Designing a minibinder against ribosomal protein eS12

Let us begin with an aspartate. It sits on a target helix with a lysine next door and another a turn away, a negative charge among positive ones, close to a patch of hydrophobic side chains. It belongs to the small ribosomal subunit protein eS12 of Dictyostelium discoideum, and facing it is a helical minibinder of 79 residues. Nothing here comes from an experiment: every structure and every effect on binding is a computed prediction.

Here is the target: MEGDAPVIAANPLEKNTDPMVALQKVIKESLAVQGVARGLHETVKALDKRTARLCVLASNCDEPNFVRLVKALATEHNIPLIEVPDNKALGEWAGLCKLDKDLAARKVVACSTLVIKTFGKESDDYKFLMEYISKQ

And here is the starting binder: QTPFEEARRFSREQGQDEEAYLKILVIYVFLSREERARLSSEELVRLAARMKRDGFRRFLSVAAQPGGAEALREYLNER

Predicted complex (target, then binder):
């Protein structure tokens, strides 16, 4: 029974191991400093002008040609791009929804893309996210 | 000569402001050079104006159809 080498890989300090959680927090930090531009028009503008620091794209967008366009723009200007699985989740993270009196999300506006132009701070979530993207 | 350089040159030659330039950029990035060559300068400017009116989604849907340049020409003629 002495073969129980402790596997401490599940360290409680692994709170920054989920890139989607880190992304959500980074978006909130950026919103606090008006550093987020949402939607295709603002994304195109920011990518072209190199004011975008990070591009976020929903992979379940029901407009595949939109996905193609955004990827081409980000690649052309070497802007980091991270994909999220759900455009409604991205919309909620970006503040494009209202809560009714029952705390249910109403009027959720799906967000297919946004860009971060200004990070609010160099949080642990920011550092984790940047390292995650660099390894993709 | 990237599509980005071509779009900026075309926009400058056509006297387009910054907003129109962004629409022209979308056209130049989304369509191949061969597809763009089938559209006149006037048609490209009109597409940018139509995109300002109708948004990117309508343009992308039409441009993605088979025979994209011809589909875009028909789109311009709808009204």
């Amino acid at each position: 029974m002495e073969g129980d080498a402790p596997v401490i890989a599940a360290n409680p300090l692994e709170k920054n191991t989920d890139p989607m959680v880190a992304l959500q927090k980074v978006i909130k930090e950026s919103l606090a400093v008006q550093g987020v531009a949402r939607g295709l028009h603002e994304t195109v503008k920011a990518l072209d002008k190199r004011t975008a620091r990070l591009c976020v794209l929903a992979s379940n967008c029901d407009e595949p040609n939109f996905v193609r366009l955004v990827k081409a723009l980000a690649t052309e200007h070497n802007i980091p791009l991270i994909e999220v699985p759900d455009n409604k989740a991205l919309g909620e993270w970006a503040g494009l929804c209202k809560l009714d009196k029952d705390l249910a999300a109403r009027k959720v506006v799906a967000c297919s893309t946004l860009v971060i132009k200004t990070f609010g701070k160099e949080s642990d979530d920011y550092k984790f996210l940047m390292e995650y993207i660099s390894k993709q | 000569q990237t599509p980005f350089e071509e779009a900026r040159r075309f926009s400058r030659e056509q006297g387009q402001d910054e907003e129109a330039y962004l629409k022209i950029l979308v056209i130049y990035v989304f369509l191949s050079r061969e597809e763009r060559a089938r559209l006149s300068s006037e048609e490209l400017v009109r597409l940018a104006a139509r995109m300002k009116r109708d948004g990117f989604r309508r343009f992308l849907s039409v441009a993605a159809q088979p025979g994209g340049a011809e589909a875009l020409r028909e789109y311009l003629n709808e009204r």

Our aspartate is the target's D48. The binder's second helix runs past it and across the target's V44 and L69. The first helix reaches the target's L73 and E76, and the fifth covers its L40 and F66. We compare each mutant with the parent sequence, meaning the best design so far, and substitutions are always in the binder.

We start with F4L/L60T. F4, in the first helix, rests on the target's L73 and E76, and L60, in the fifth, on its F66. The mutant scores below the parent sequence and is set aside. It has no reliably modelled position on the target, so we can only infer that smaller side chains cover these surfaces less well.

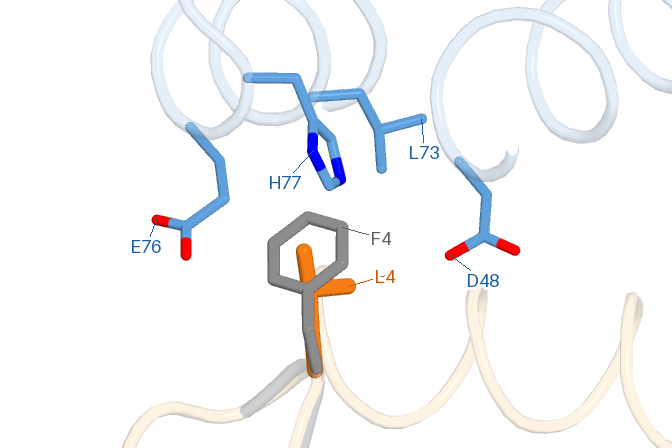
F4L is laid onto the earlier design's pose, with the old side chain in gray, the new one in orange, and target residues D48, L73, E76 and H77 in blue. These views use one predicted model apiece and draw its polar contacts as dashes; the text goes by what most predictions agree on, which may be fewer bonds.

F4N/L60N replaces the same two hydrophobic contacts with a small polar amide. This also scores below the parent sequence, again without a dependable pose. Asparagine is costly to bury without hydrogen-bond partners, which could matter at either position.

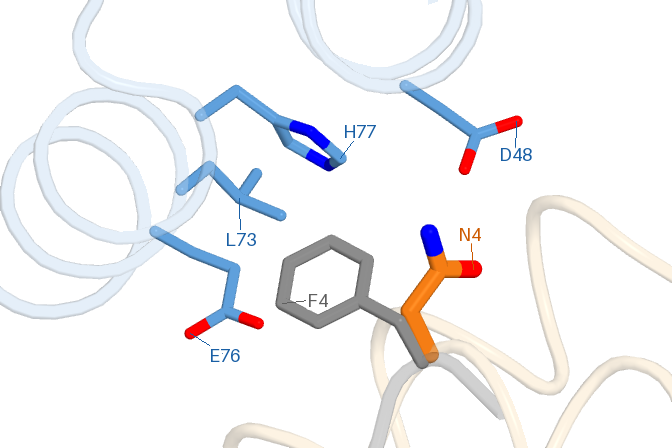
F4N, laid onto the earlier design's pose, appears with target residues D48, L73, E76 and H77.

Now take V26I/L60M. V26, in the second helix, touches the target's V44 and L69, while L60 touches its F66. The result scores below the parent sequence, and its placement is uncertain. Both substitutions remain hydrophobic, so shape may matter as well.

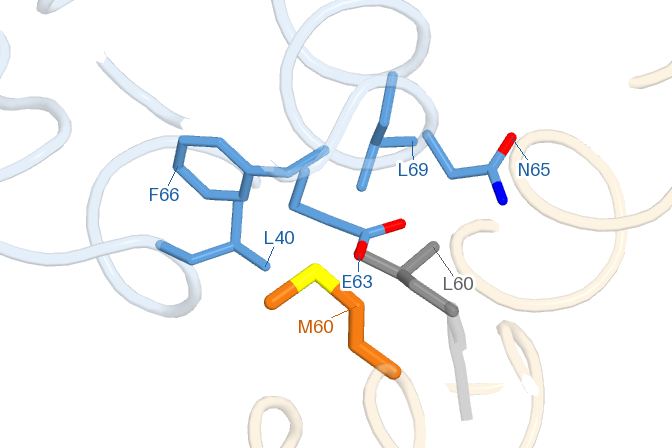
L60M is shown with target residues L40, E63, N65, F66 and L69.

F4L/E18I pairs the ring on the target's L73 with a second-helix glutamate, which forms a salt bridge to the target's K49 but lies near its negative D48. The pair scores below the parent sequence. There is no trustworthy pose to inspect; perhaps losing the ring or the bridge outweighs any relief from repulsion.

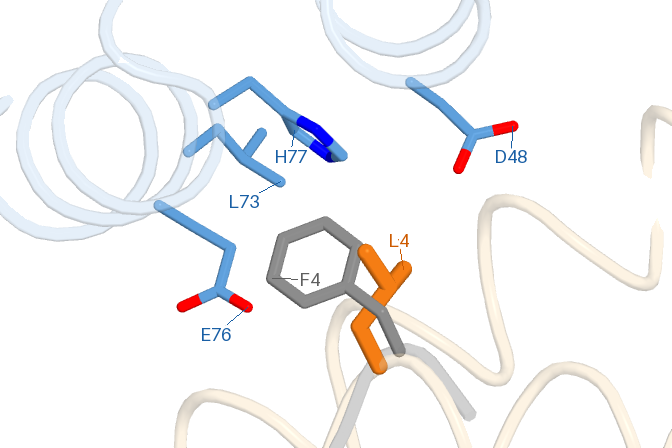
F4L is superimposed on the earlier design's pose beside target residues D48, L73, E76 and H77.

In Y21M/A64N, we replace a second-helix tyrosine that leans on the target's D48 and hydrogen bonds to it, and a fifth-helix alanine that grazes its N65. This mutant scores below the parent sequence, which remains the starting design. Its pose is unresolved, though one possible cost is that methionine cannot donate that hydrogen bond.

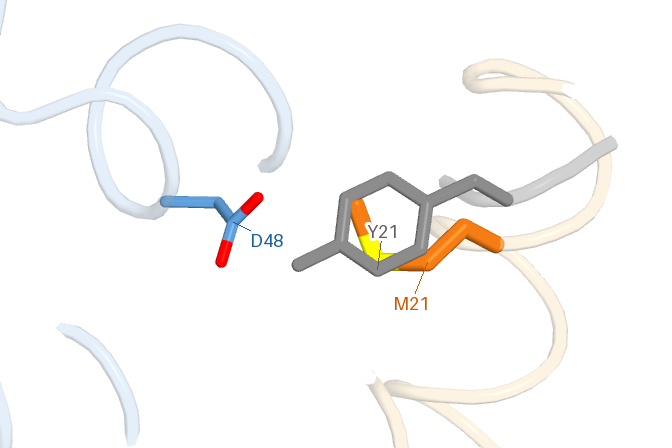
Y21M is shown beside the target's D48.

Consider L22I/V29F, both in the second helix. L22 lies against the target's K45, and V29 against its L69. This mutant scores far above the parent sequence and takes its place.

The binder shifts. I22 now meets the target's H41, V44 and K45, and F29 spreads over its R68, L69 and A72. The binder's F4 also reaches the target's L69 and A72. In exchange, the binder's E5 approaches the like-charged target E76, its F30 loses a backbone hydrogen bond to target R68, and its F56 leaves target H41. Broader hydrophobic coverage probably explains the gain, though we cannot divide the credit between the substitutions.

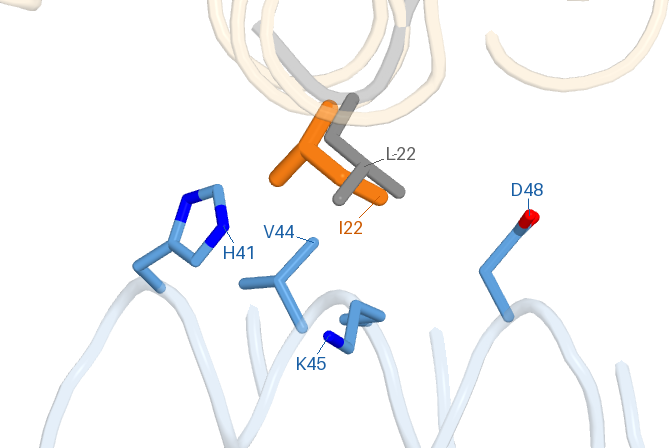
L22I is shown among target residues H41, V44, K45 and D48.

From here comes E5Y/I22W, changing the first-helix glutamate near the target's E76 and the isoleucine on its H41, V44 and K45. It scores below the parent sequence. Y5 makes no lasting contact, and W22 keeps only the target's H41. The indole may be too bulky to settle where isoleucine fits.

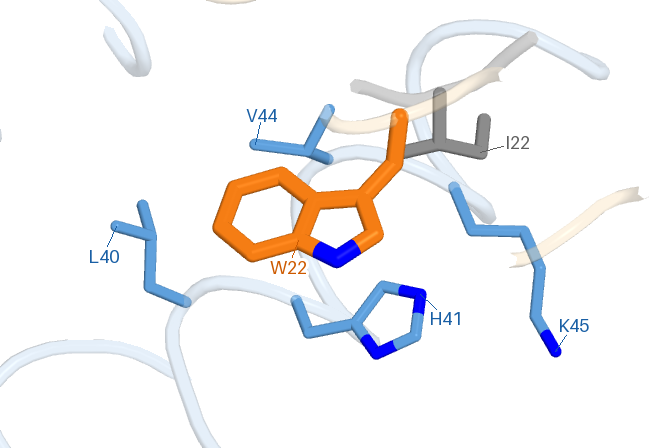
I22W appears with target residues L40, H41, V44 and K45.

What about Y21K/Y75W? Y21 still rests on the target's D48 and hydrogen bonds to it, while Y75, in the sixth helix, has no persistent target contact. The mutant scores above the parent sequence, and both substitutions go forward.

K21 makes a salt bridge to that aspartate, and W75 still has no steady partner. Elsewhere, the binder's L60 gains contact with target E63, while its E18 loses a bridge to target K45 and its F56 loses touch with target N65. Charge pairing is the natural explanation, although an indirect contribution from W75 remains possible.

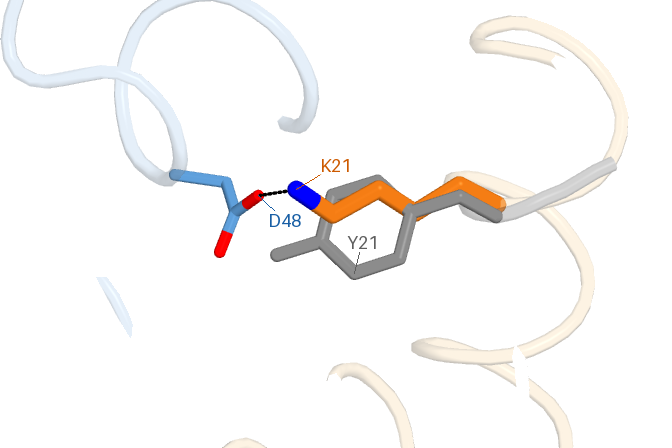
Y21K is shown beside the target's D48.

K23T/F29Q alters a second-helix lysine that hydrogen bonds to the target's H41, along with the ring over its R68, L69 and A72. This one scores far below the parent sequence and cannot be placed with confidence. Threonine may be too short to reach the histidine, and glutamine is probably a poor cover for a nonpolar patch.

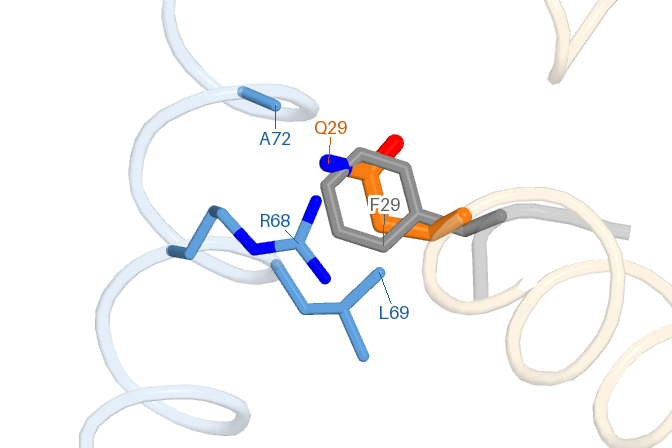
F29Q is shown with target residues R68, L69 and A72.

Next is R8K/F56Y. R8, in the first helix, forms salt bridges with the target's D48 and E76 and a hydrogen bond with its H77. F56, in the fifth, sits on the target's L40 and F66. The mutant scores about level with the parent sequence, which stays. K8 retains only the aspartate bridge, whereas Y56 keeps the old packing and also touches and hydrogen bonds to the target's H41. A loss and a gain may be cancelling.

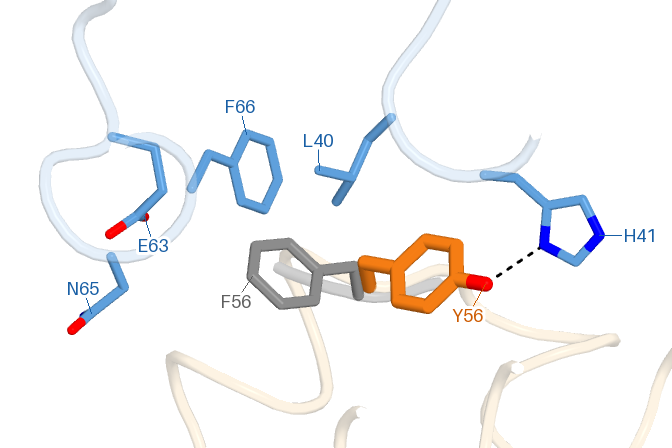
F56Y appears with target residues L40, H41, E63, N65 and F66.

V26A/F56M changes a valine that by now only brushes the target's L69, and that same ring on its L40 and F66. Scoring above the parent sequence, it becomes our new reference. Yet A26 and M56 touch just what their predecessors did, so the contacts do not explain the improvement.

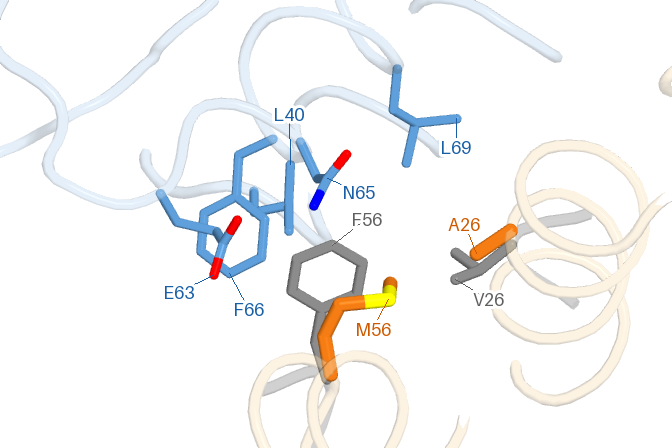
F56M and V26A are shown with target residues L40, E63, N65, F66 and L69.

Turn to F4W/F30E. F4 now lies on the target's L69, A72, L73 and E76, and F30, in the second helix, on its N65 and L69. The combination scores far below the parent sequence, and no credible pose emerges. Tryptophan might crowd its site, and glutamate would bring a charge against a leucine.

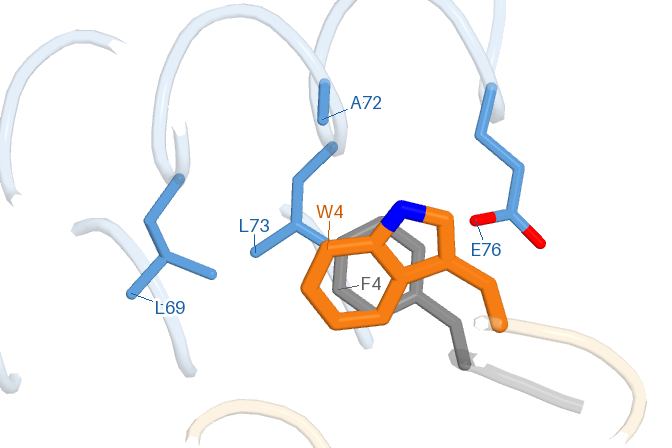
F4W is shown with target residues L69, A72, L73 and E76.

F29A/F30V replaces neighboring rings that together cover the target's N65, R68, L69 and A72. It scores below the parent sequence. Both new residues make backbone hydrogen bonds to the target's R68, and V30 still touches its N65, but neither covers its L69. Other contacts rearrange: the binder's E19 gains a bridge to target K45, for example, while its R57 loses one to target D62. The additions apparently do not repay the lost packing.

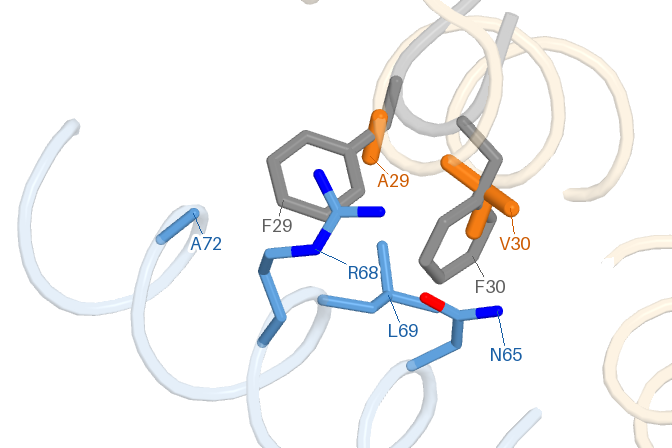
F29A and F30V appear with target residues N65, R68, L69 and A72.

With K21Y/L60M, we change the lysine paired with the target's D48 and the leucine on its E63, N65 and F66. The mutant scores far below the parent sequence. Y21 recovers its earlier hydrogen bond and packing in place of the salt bridge, and M60 loses the target's E63. This fits a preference for lysine at 21, but methionine at 60 has now appeared in two losing mutants and may share the blame.

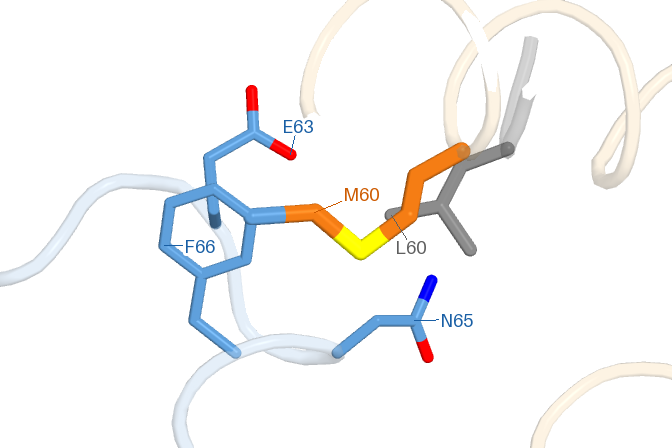
L60M is shown with target residues E63, N65 and F66.

E19K/K21M involves a second-helix glutamate that hydrogen bonds to the target's H41, and again the lysine on its D48. The pair scores below the parent sequence. Each new side chain merely skims the old partner, and the binder's E18 trades packing on target K49 for a bridge to target K45. Losing the polar interactions at 19 and 21 is the likely cost.

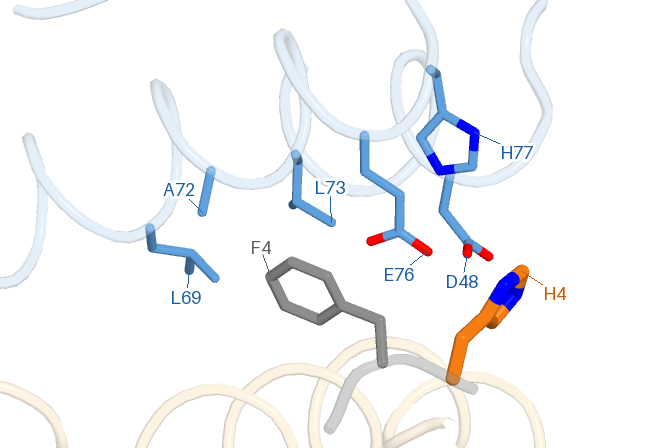
E19K and K21M are shown with target residues H41, K45 and D48.

Now F4H/E19A, which changes the ring on the target's L69, A72, L73 and E76 and the glutamate bonded to its H41. Here the design scores far below the parent sequence, leaving no pose we can rely on. Histidine is smaller and more polar than phenylalanine, and alanine's side chain cannot hydrogen bond, so either could be responsible.

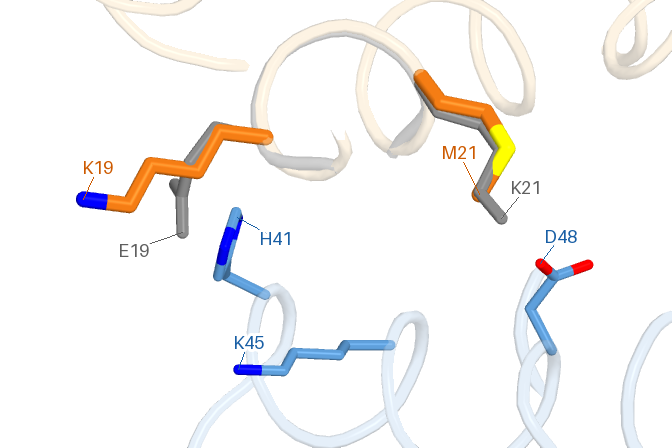
F4H appears with target residues D48, L69, A72, L73, E76 and H77.

E5R/I22S reverses the charge near the target's E76 and replaces the isoleucine on its H41, V44 and K45. It scores far below the parent sequence. R5 finds no stable partner, and S22 hydrogen bonds to the histidine but gives up the packing. As with tryptophan, lost coverage of the target's V44 and K45 is a plausible cause, though both mutants also change position 5.

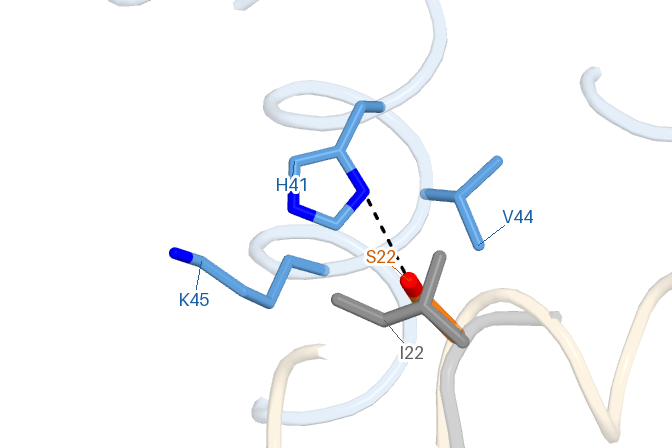
I22S is shown with target residues H41, V44 and K45.

The best design, then, carries Y21K/L22I/V26A/V29F/F56M/Y75W. It scores far above the starting binder, and its interface is predicted with confidence.

Its sequence is: QTPFEEARRFSREQGQDEEAKIKILAIYFFLSREERARLSSEELVRLAARMKRDGMRRFLSVAAQPGGAEALREWLNER

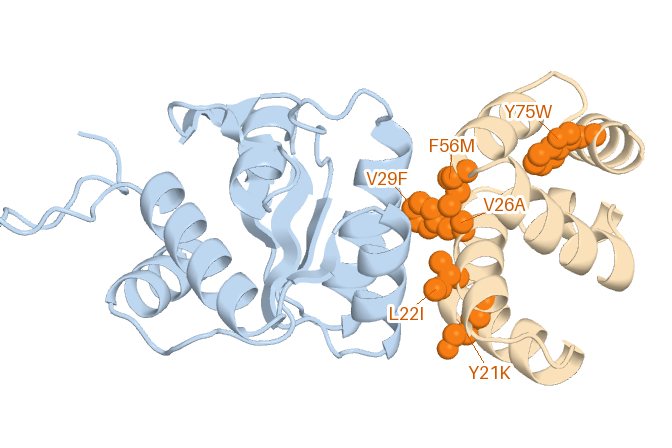
The whole final complex shows the target in pale blue and the binder in pale orange, with side chains that differ from the start as orange spheres.

So what does this target want? Because the substitutions come in pairs, each preference is an inference. The predictions favor phenylalanines at binder positions 4, 29 and 30, gathered around the target's L69, and a compact, branched hydrophobe, isoleucine, at 22 against its H41, V44 and K45. Over the target's F66 they favor leucine at 60 and accept methionine or an aromatic ring at 56, with methionine and a small alanine at 26 the best combination tried.

Around that core, the predictions favor keeping the binder's E19 and K23 as hydrogen-bond partners for the target's H41. They disfavor shrinking the phenylalanines or making them polar, tryptophan at 4 or 22, and trading hydrophobic coverage for a hydrogen bond. And for the target's D48, where we began, they favor positive charge: a basic side chain at binder position 8 and a lysine at 21.